# Reshaping a nanobody's loops against a Legionella HIT family hydrolase

The surface this nanobody covers is formed by two helices, a bit of strand and several loops, with aromatic side chains set among acidic and polar ones. It belongs to a HIT family hydrolase from Legionella that resembles diadenosine tetraphosphate (Ap4A) hydrolases.

Target sequence: MSFIVDPRIVSTCIELGDWSLSRVFLKNNADYPWLILVPRVDNIQDLDQLPQELQHTLMDEISRLSTLVRDYFTPDKINVATLGNIVSQLHVHVVARFTNDRLWPHGIWQDVQPSPSREENTRQTLVEELRIRINSFIVPENQV

Starting nanobody: EVQLVESGGGLVQAGGSLRLSCVASGIDLDYRAMAWYRQPPGNERDWVATIRFRKTDYADSVKGRFTVSRDNAKNTLYLQMNSLEPEDTATYYCWDYPSQIWGQGTLVTVSS

The two are predicted to dock like this:
């Protein structure tokens, strides 16, 4: 049974890989390091609709992705949110924030237009490194 | 394999300028959090400057005189040092946050 990600996520993001529950994406946005988790469960819109065991798995994956984002980008804050007012399929945003980023201290959800392809070369390099880290499991970094 | 190689150090008179380079291999610098540190003779390493995404930060002692930048096409991190003072004498190191790797360092000597 194949899981289908909403076309609006597919068209605005670059797929990085699959973890046990979620497909991991990089949002095509030049202004923020912006990752997305999509739990591969059909017909789920909000967190409370996941079976409880999968809610815990999703939180573990959010934590793992947040650690990856912190290690790579060294942000001032990480924003984690699920909204779904435009794309109703459950997805979780994990965004590196910097105190000088354009919308600080406000949420970035209102600024959803991706930059046009001016960041193509930069995006490809970032994608390659993130894919390695997402899919590499030889020896995971300790969380100490 | 990540390698960082600093260059551009040397002897300079007080009030002068110097531009340090840190050439990276095994990684691309784009979006990476990186920093410059310095170790004065007989002292511990002190933080100098950091570049994180599009944000730069500086130690108070160098603010306004030093500028960190990067050139993604050359895969190089720079430290432009102006209005150098004898207290700036140190071995300068670049640091890559994601890999936790130091460069070998480049010596800067500022004479009075």
């Amino acid at each position: 049974m194949s899981f289908i990600v909403d076309p609006r996520i597919v068209s605005t993001c670059i797929e990085l890989g699959d973890w046990s529950l979620s497909r991991v994406f990089l949002k095509n946005n030049a202004d923020y390091p912006w990752l997305i988790l999509v739990p591969r469960v059909d017909n789920i819109q909000d967190l409370d609709q996941l079976p409880q065991e999968l809610q815990h798995t999703l939180m573990d994956e959010i934590s793992r992705l947040s650690t990856l984002v912190r290690d790579y980008f060294t942000p001032d804050k990480i924003n984690v949110a699920t909204l779904g007012n435009i794309v109703s399929q459950l997805h979780v945003h994990v965004v590196a924030r910097f105190t000088n980023d354009r919308l600080w201290p406000h949420g970035i959800w209102q600024d959803v237009q991706p930059s046009p392809s001016r960041e193509e070369n930069t995006r490809q390099t970032l994608v390659e490194e993130l894919r390695i880290r997402i899919n590499s499991f030889i020896v995971p970094e300790n969380q100490v | 394999e990540v390698q960082l190689v600093e260059s551009g150090g040397g002897l300079v008179q007080a009030g002068g300028s110097l531009r340090l380079s840190c050439v990276a291999s095994g990684i691309d610098l784009d979006y990476r959090a990186m920093a410059w540190y310095r170790q004065p003779p007989g002292n511990e390493r002190d933080w100098v400057a950091t570049i994180r995404f599009r944000k730069t930060d500086y130690a108070d002692s160098v603010k306004g005189r030093f500028t960190v930048s990067r050139d993604n096409a050359k895969n190089t991190l720079y430290l432009q040092m102006n209005s150098l003072e004898p207290e700036d004498t140190a071995t300068y190191y670049c640091w890559d946050y994601p890999s936790q790797i130091w460069g070998q360092g480049t010596l800067v000597t500022v004479s009075s």

Residues are numbered sequentially along each chain, not by an antibody scheme. All structures and outcomes here come from computation, not measurement. Each trial modifies the working design, the best one so far, and its replacements are kept only if the variant does better.

## Arg52Leu/Pro98Ser

What happens with leucine in CDR2 and serine in CDR3? The variant is predicted to bind far more weakly, with no reliable pose. The binder's Arg52 normally forms a salt bridge with target Asp76, hydrogen-bonds to the Thr74 backbone and lies against Thr74 and Phe98. Leucine can make neither polar bond. Binder Pro98, which rests on target Tyr72, changes too, so either loss could be responsible.

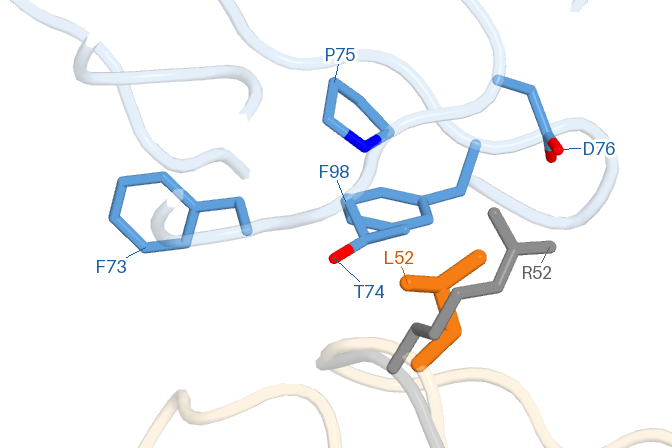
Arg52Leu laid onto the earlier pose near target Thr74, Asp76 and Phe98, with the old side chain gray, the new one orange and target residues blue. Dashes in these pictures mark polar contacts in a single prediction; some don't hold up in repeat predictions, and the text doesn't count them.

## Asp28Met/Arg32Leu

How does CDR1 fare with two charges turned hydrophobic? The modelled interface deteriorates sharply, and the nanobody's position becomes uncertain. Binder Asp28 hydrogen-bonds to target Thr125, while Arg32 pairs with target Glu129 and leans on Tyr72. The replacements give up both polar links, probably a poor trade on this polar helix face.

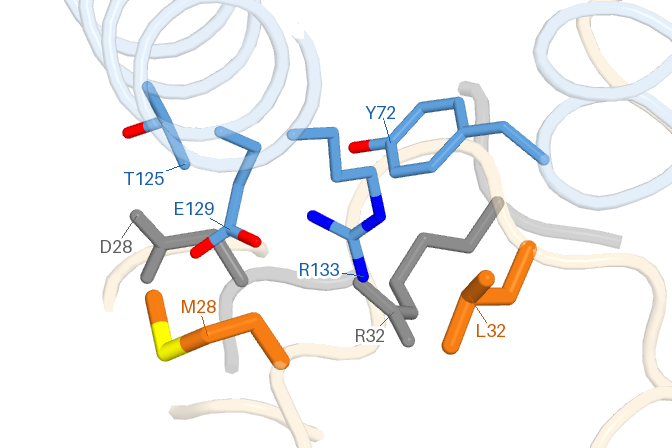
Asp28Met/Arg32Leu beside target Tyr72, Thr125, Glu129 and Arg133.

## Asp28Thr/Asp30Glu

What if CDR1's aspartates become threonine and glutamate? The nanobody is predicted to bind more tightly, and this becomes the working design. Thr28 gives up the hydrogen bond to target Thr125 but still touches it and keeps a backbone bond to Glu129. The longer Glu30 gains a hydrogen bond to target Thr122. Elsewhere, binder Ala33 bonds backbone to backbone with target Tyr72, while Phe53 leaves target Tyr32. Neither replacement can be credited alone.

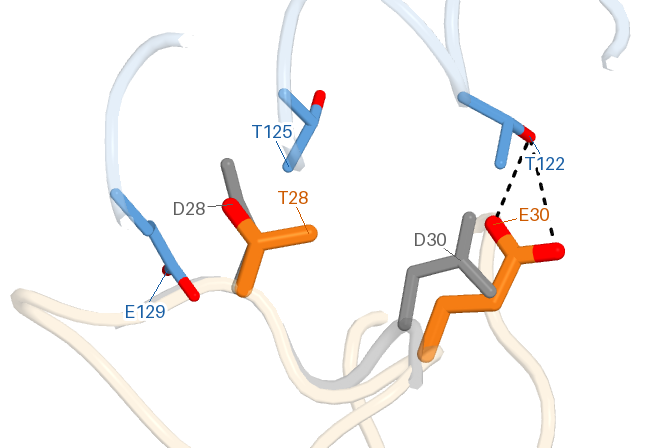
Asp28Thr/Asp30Glu with target Thr122, Thr125 and Glu129.

## Arg52Tyr/Phe53Arg

Can CDR2's arginine and aromatic ring trade places? The result is expected to be a much weaker binder, without a dependable pose. Tyrosine cannot form Arg52's salt bridge to target Asp76, and arginine puts a charge where Phe53 nestles against target Asp31, Pro33 and Phe98.

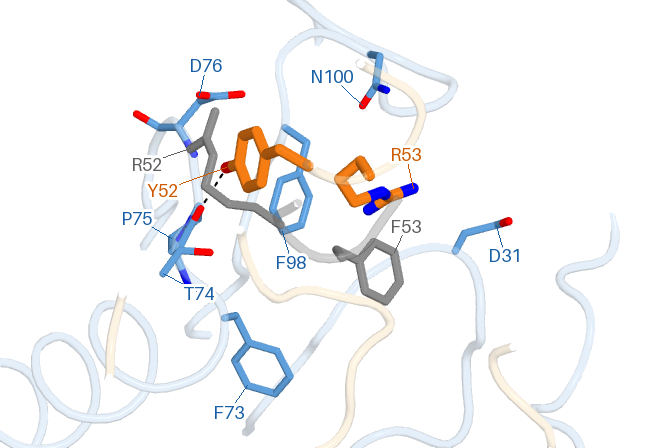
Arg52Tyr/Phe53Arg near target Asp31, Thr74, Asp76 and Phe98.

## Arg52Val/Arg54Trp

What follows when both CDR2 arginines turn hydrophobic? The modelled interface deteriorates badly, leaving no trustworthy arrangement. Valine is too short and nonpolar to reproduce Arg52's bonds, and tryptophan replaces an arginine that hydrogen-bonds to the backbone of target Ala30.

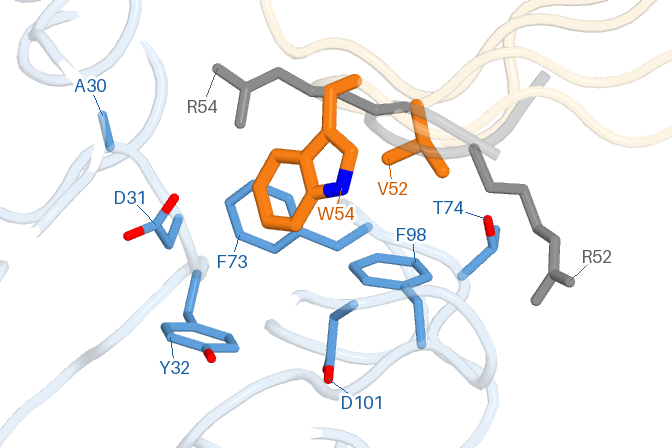
Arg52Val/Arg54Trp near target Ala30, Thr74 and Phe98.

## Ile27Pro/Arg32Lys

How do proline and lysine suit CDR1? This variant is predicted to bind more weakly. Lys32 stays on target Tyr72 but loses the salt bridge to Glu129, suggesting that positive charge alone is not enough. Pro27 and Leu29 gain packing on the target helix, yet Thr28 loses its contacts and Glu30 its hydrogen bond, so the loop may have shifted.

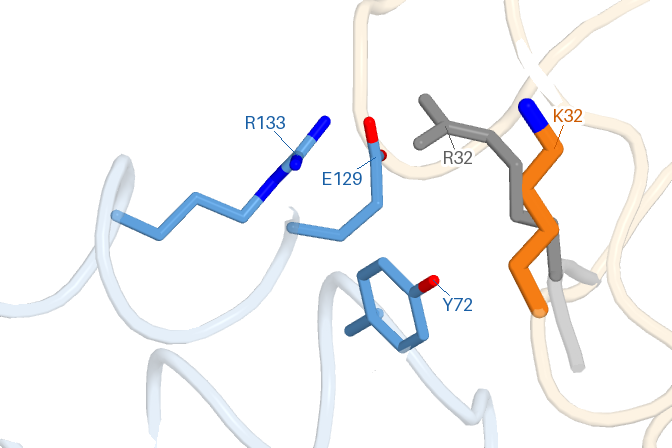
Arg32Lys with target Tyr72, Glu129 and Arg133.

## Tyr31Asp/Arg54Met

What about aspartate in CDR1 and methionine in CDR2? A weaker binder is expected. The new Asp31 forms a salt bridge with target Arg118 but abandons tyrosine's packing on Thr122 and Leu126. Met54 settles against target Phe98 and Asp101 while losing the bond to Ala30. The new contacts apparently fail to repay the old ones.

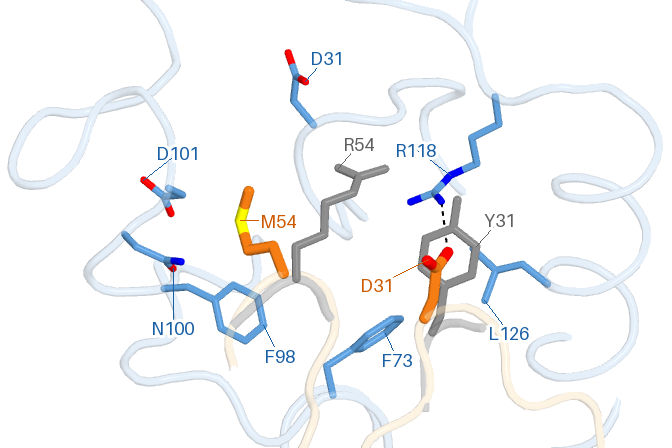
Tyr31Asp/Arg54Met among target Phe98, Asp101, Arg118 and Leu126.

## Arg52Ser/Tyr97Glu

How do serine in CDR2 and glutamate in CDR3 fare? Predicted binding is far weaker, and no convincing pose emerges. Serine is polar but lacks the length and charge with which Arg52 engages target Asp76. Glu97 replaces a tyrosine that only grazes target Asp71 and Thr74, and might be repelled by that aspartate.

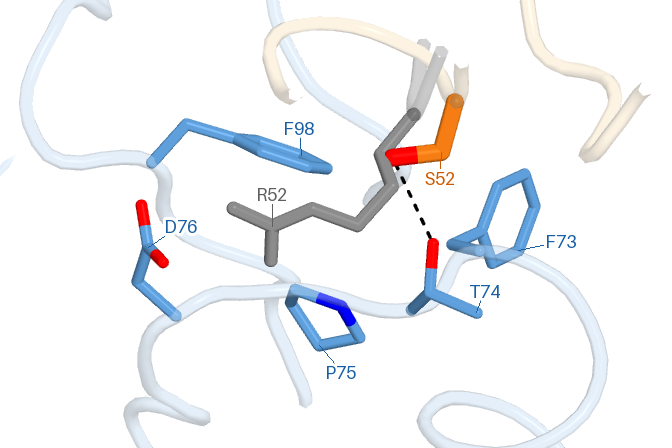
Arg52Ser near target Thr74, Asp76 and Phe98.

## Ile27Pro/Tyr31Asp

What do these two CDR1 replacements do together? The modelled interface deteriorates greatly. Binder Asp31 pairs with target Arg118 and touches Phe73, but the packing on Thr122 and Leu126 again disappears. Pro27 meets target Thr125 and Glu129 as Thr28 loses its backbone bond to Glu129. These contacts do not fully explain so large a drop.

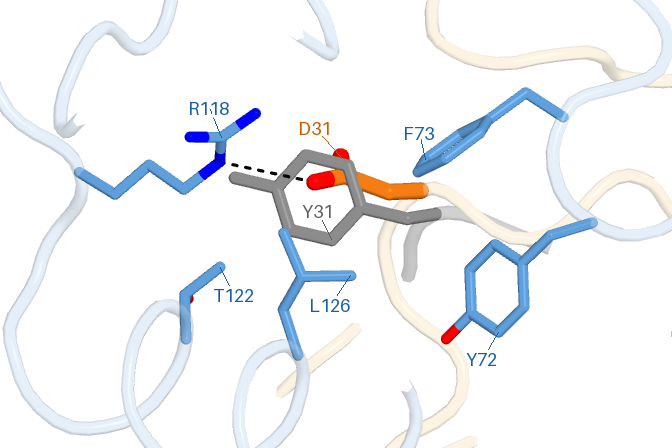
Tyr31Asp with target Phe73, Arg118, Thr122 and Leu126.

## Lys55Arg

Are lysine and arginine interchangeable here in CDR2? The variant is predicted to bind much more weakly, and its placement is unreliable. Binder Lys55 forms a salt bridge with target Asp76, hydrogen-bonds to Thr99 and lies against Phe98 and Asn100. Since the charge is unchanged, arginine's broader tip may simply fit badly.

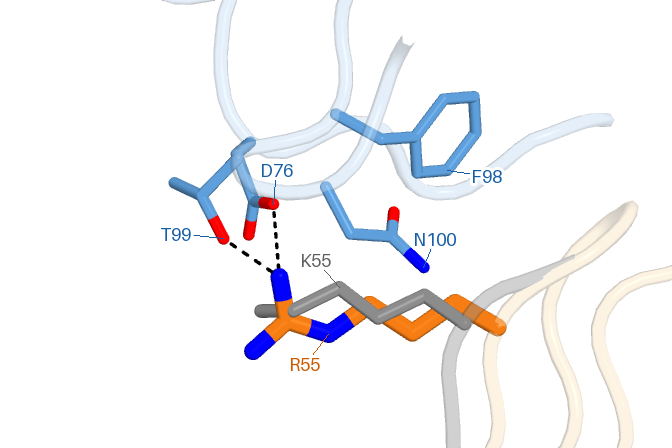
Lys55Arg beside target Asp76, Phe98, Thr99 and Asn100.

## Tyr31Leu

Can leucine stand in for CDR1's tyrosine? It is expected to make a weaker binder. Leu31 still touches target Leu126 but no longer Thr122. The larger, flat ring seems to cover this helix better than a branched chain does.

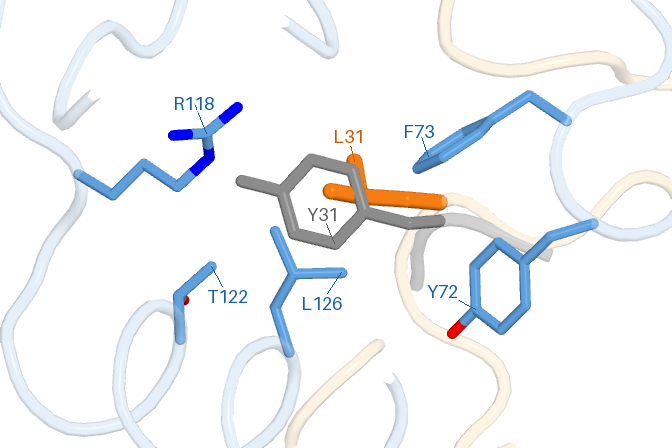
Tyr31Leu with target Phe73, Thr122 and Leu126.

## Phe53Trp

What does a larger ring do in CDR2? The modelled interface improves, and Trp53 joins the working design. It keeps phenylalanine's contacts with target Asp31, Pro33 and Phe98, and adds Tyr32, Phe73 and Leu126. It also hydrogen-bonds to the target's Asp31 backbone, using a ring NH that phenylalanine lacks. Binder Ala33 now touches target Phe73, though Glu30 loses its bond to Thr122. Fuller packing plus a polar anchor probably explains the gain.

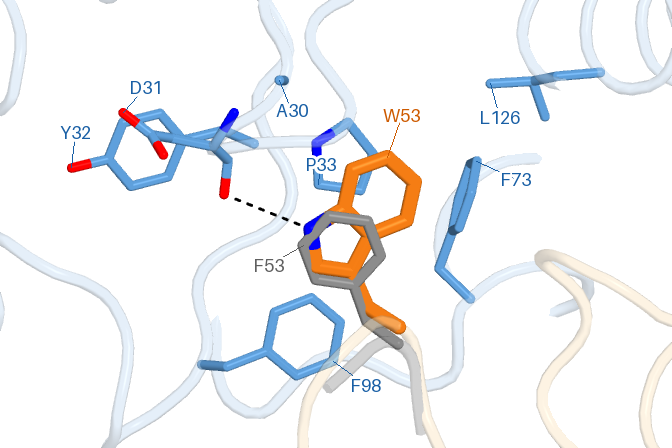
Phe53Trp among target Asp31, Tyr32, Pro33, Phe73, Phe98 and Leu126.

## Tyr31Val/Ala33Ser

How does CDR1 respond to valine and serine? The nanobody is predicted to bind more weakly. Val31, like leucine, keeps target Leu126 and loses Thr122. Ser33 hydrogen-bonds to target Thr74 and the Phe73 backbone, replacing alanine's backbone bond to Tyr72. Glu30 regains its bond to target Thr122, but Trp53 loses its own to target Asp31, so the cost may extend into CDR2.

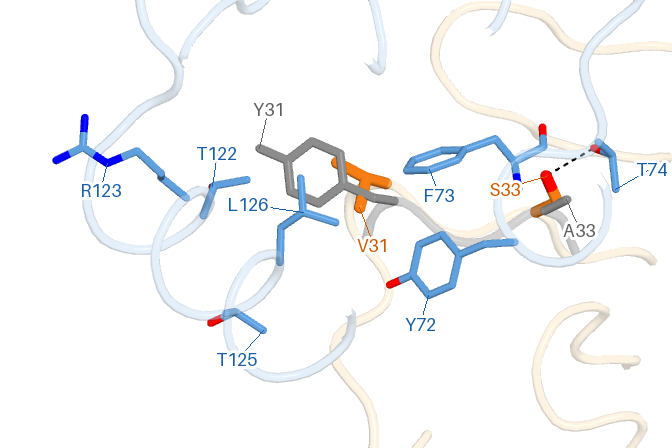
Tyr31Val/Ala33Ser near target Tyr72, Phe73, Thr74, Thr122 and Leu126.

## Tyr31Leu/Arg52Leu

What about a leucine in each of CDR1 and CDR2? A far weaker binder is expected, with no settled pose. Tyr31Leu alone did less harm in an earlier working design, which points to the loss of Arg52's bonds with target Thr74 and Asp76 as the heavier cost.

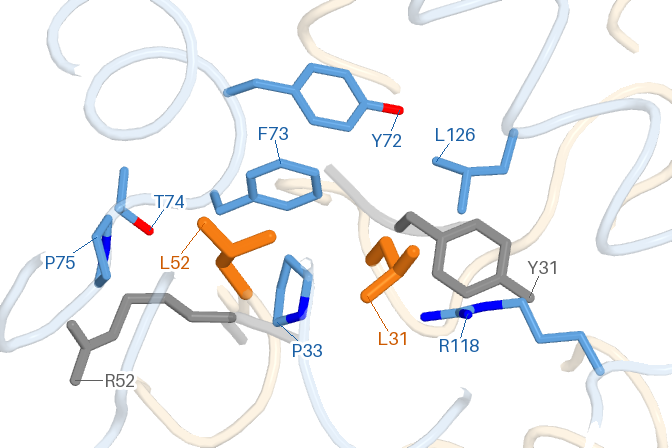
Tyr31Leu/Arg52Leu near target Phe73, Thr74 and Leu126.

## Tyr97Ser/Gln100Lys

How do serine and lysine suit CDR3? The variant is predicted to bind more tightly and becomes the working design. Where Tyr97 merely brushed the surface, the small Ser97 hydrogen-bonds to target Thr74 and the Asp71 backbone. Binder Gln100 had no consistent contact, whereas Lys100 forms a salt bridge with target Asp71. Both plausibly help, though neither is tested alone.

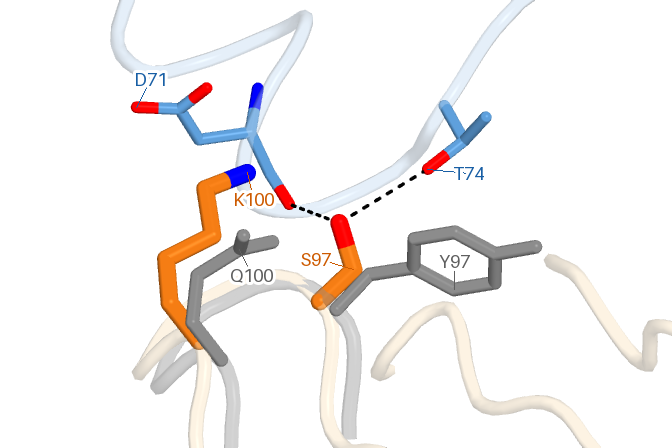
Tyr97Ser/Gln100Lys with target Asp71 and Thr74.

## Thr28Leu/Ser97Gly

What comes of leucine in CDR1 and glycine in CDR3? The modelled interface deteriorates steeply. Leu28 keeps threonine's contacts with target Thr125 and Glu129. Gly97, lacking a hydroxyl, loses both hydrogen bonds, and Lys100's salt bridge to target Asp71 goes too. That makes glycine the likelier cause, perhaps also by loosening the loop.

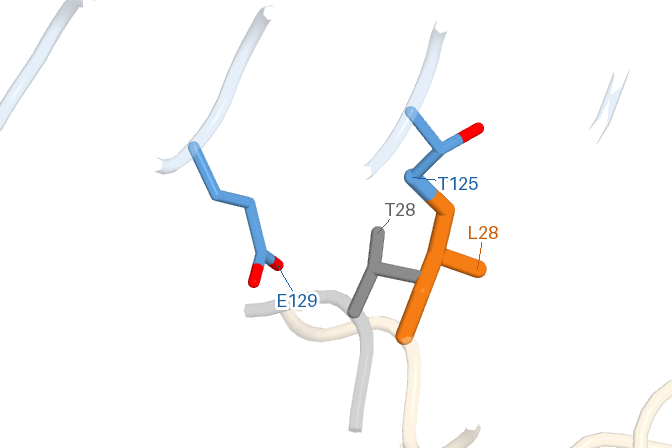
Thr28Leu beside target Thr125 and Glu129.

## Pro98Ala

Can alanine take the place of CDR3's proline? Binding is predicted to be far weaker, and the pose becomes doubtful. Binder Pro98 rests on target Tyr72, and its backbone hydrogen-bonds to Arg133. Its ring probably supplies both a packing surface and a loop shape that alanine, like serine earlier, cannot.

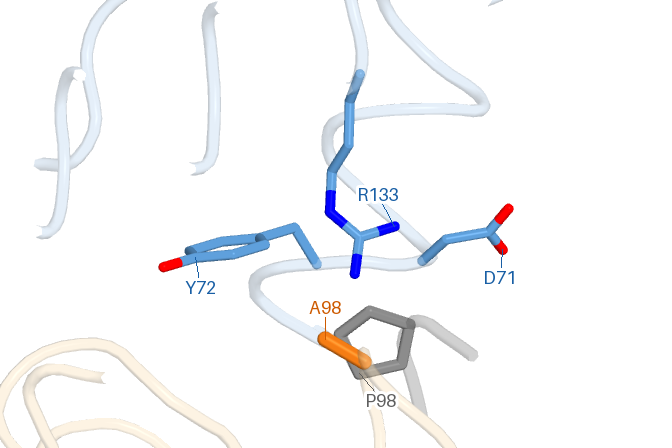
Pro98Ala near target Asp71, Tyr72 and Arg133.

## What this target wants from a binder

The best design carries Asp28Thr/Asp30Glu/Phe53Trp/Tyr97Ser/Gln100Lys. It is predicted to bind far more tightly than the starting nanobody, with a confidently modelled interface.

Final nanobody: EVQLVESGGGLVQAGGSLRLSCVASGITLEYRAMAWYRQPPGNERDWVATIRWRKTDYADSVKGRFTVSRDNAKNTLYLQMNSLEPEDTATYYCWDSPSKIWGQGTLVTVSS

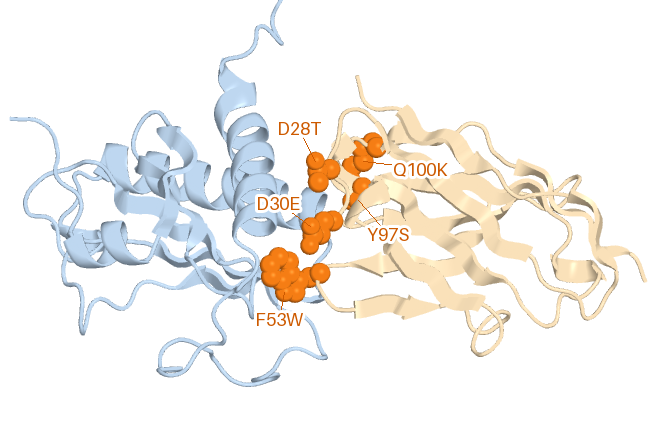
The final complex, with the target pale blue, the binder pale orange and side chains that differ from the start as orange spheres.

The predictions favor a large aromatic side chain at binder position 53, where tryptophan packs among the target's rings and bonds to its backbone. They also favor tyrosine at 31 against target Leu126, and proline at 98 on target Tyr72.

Around these, they favor positive side chains facing the target's acids: Arg52 at Asp76, Arg32 at Glu129 and Lys100 at Asp71. Binder Ser97 adds short-range hydrogen bonds, and Thr28 and Ala33 bond through their backbones. Lysine is preferred over arginine at 55, although in the final model it only packs on target Asn100. Thr28 and Glu30 are supported only as a pair, and Glu30 ends up near the like-charged target Glu119.

The predictions argue against removing Arg52, shrinking Tyr31 or replacing Pro98, and, from paired replacements only, against proline at 27, glycine at 97 and changes to Arg32 or Arg54. On this surface, shape and reach appear to matter as much as charge.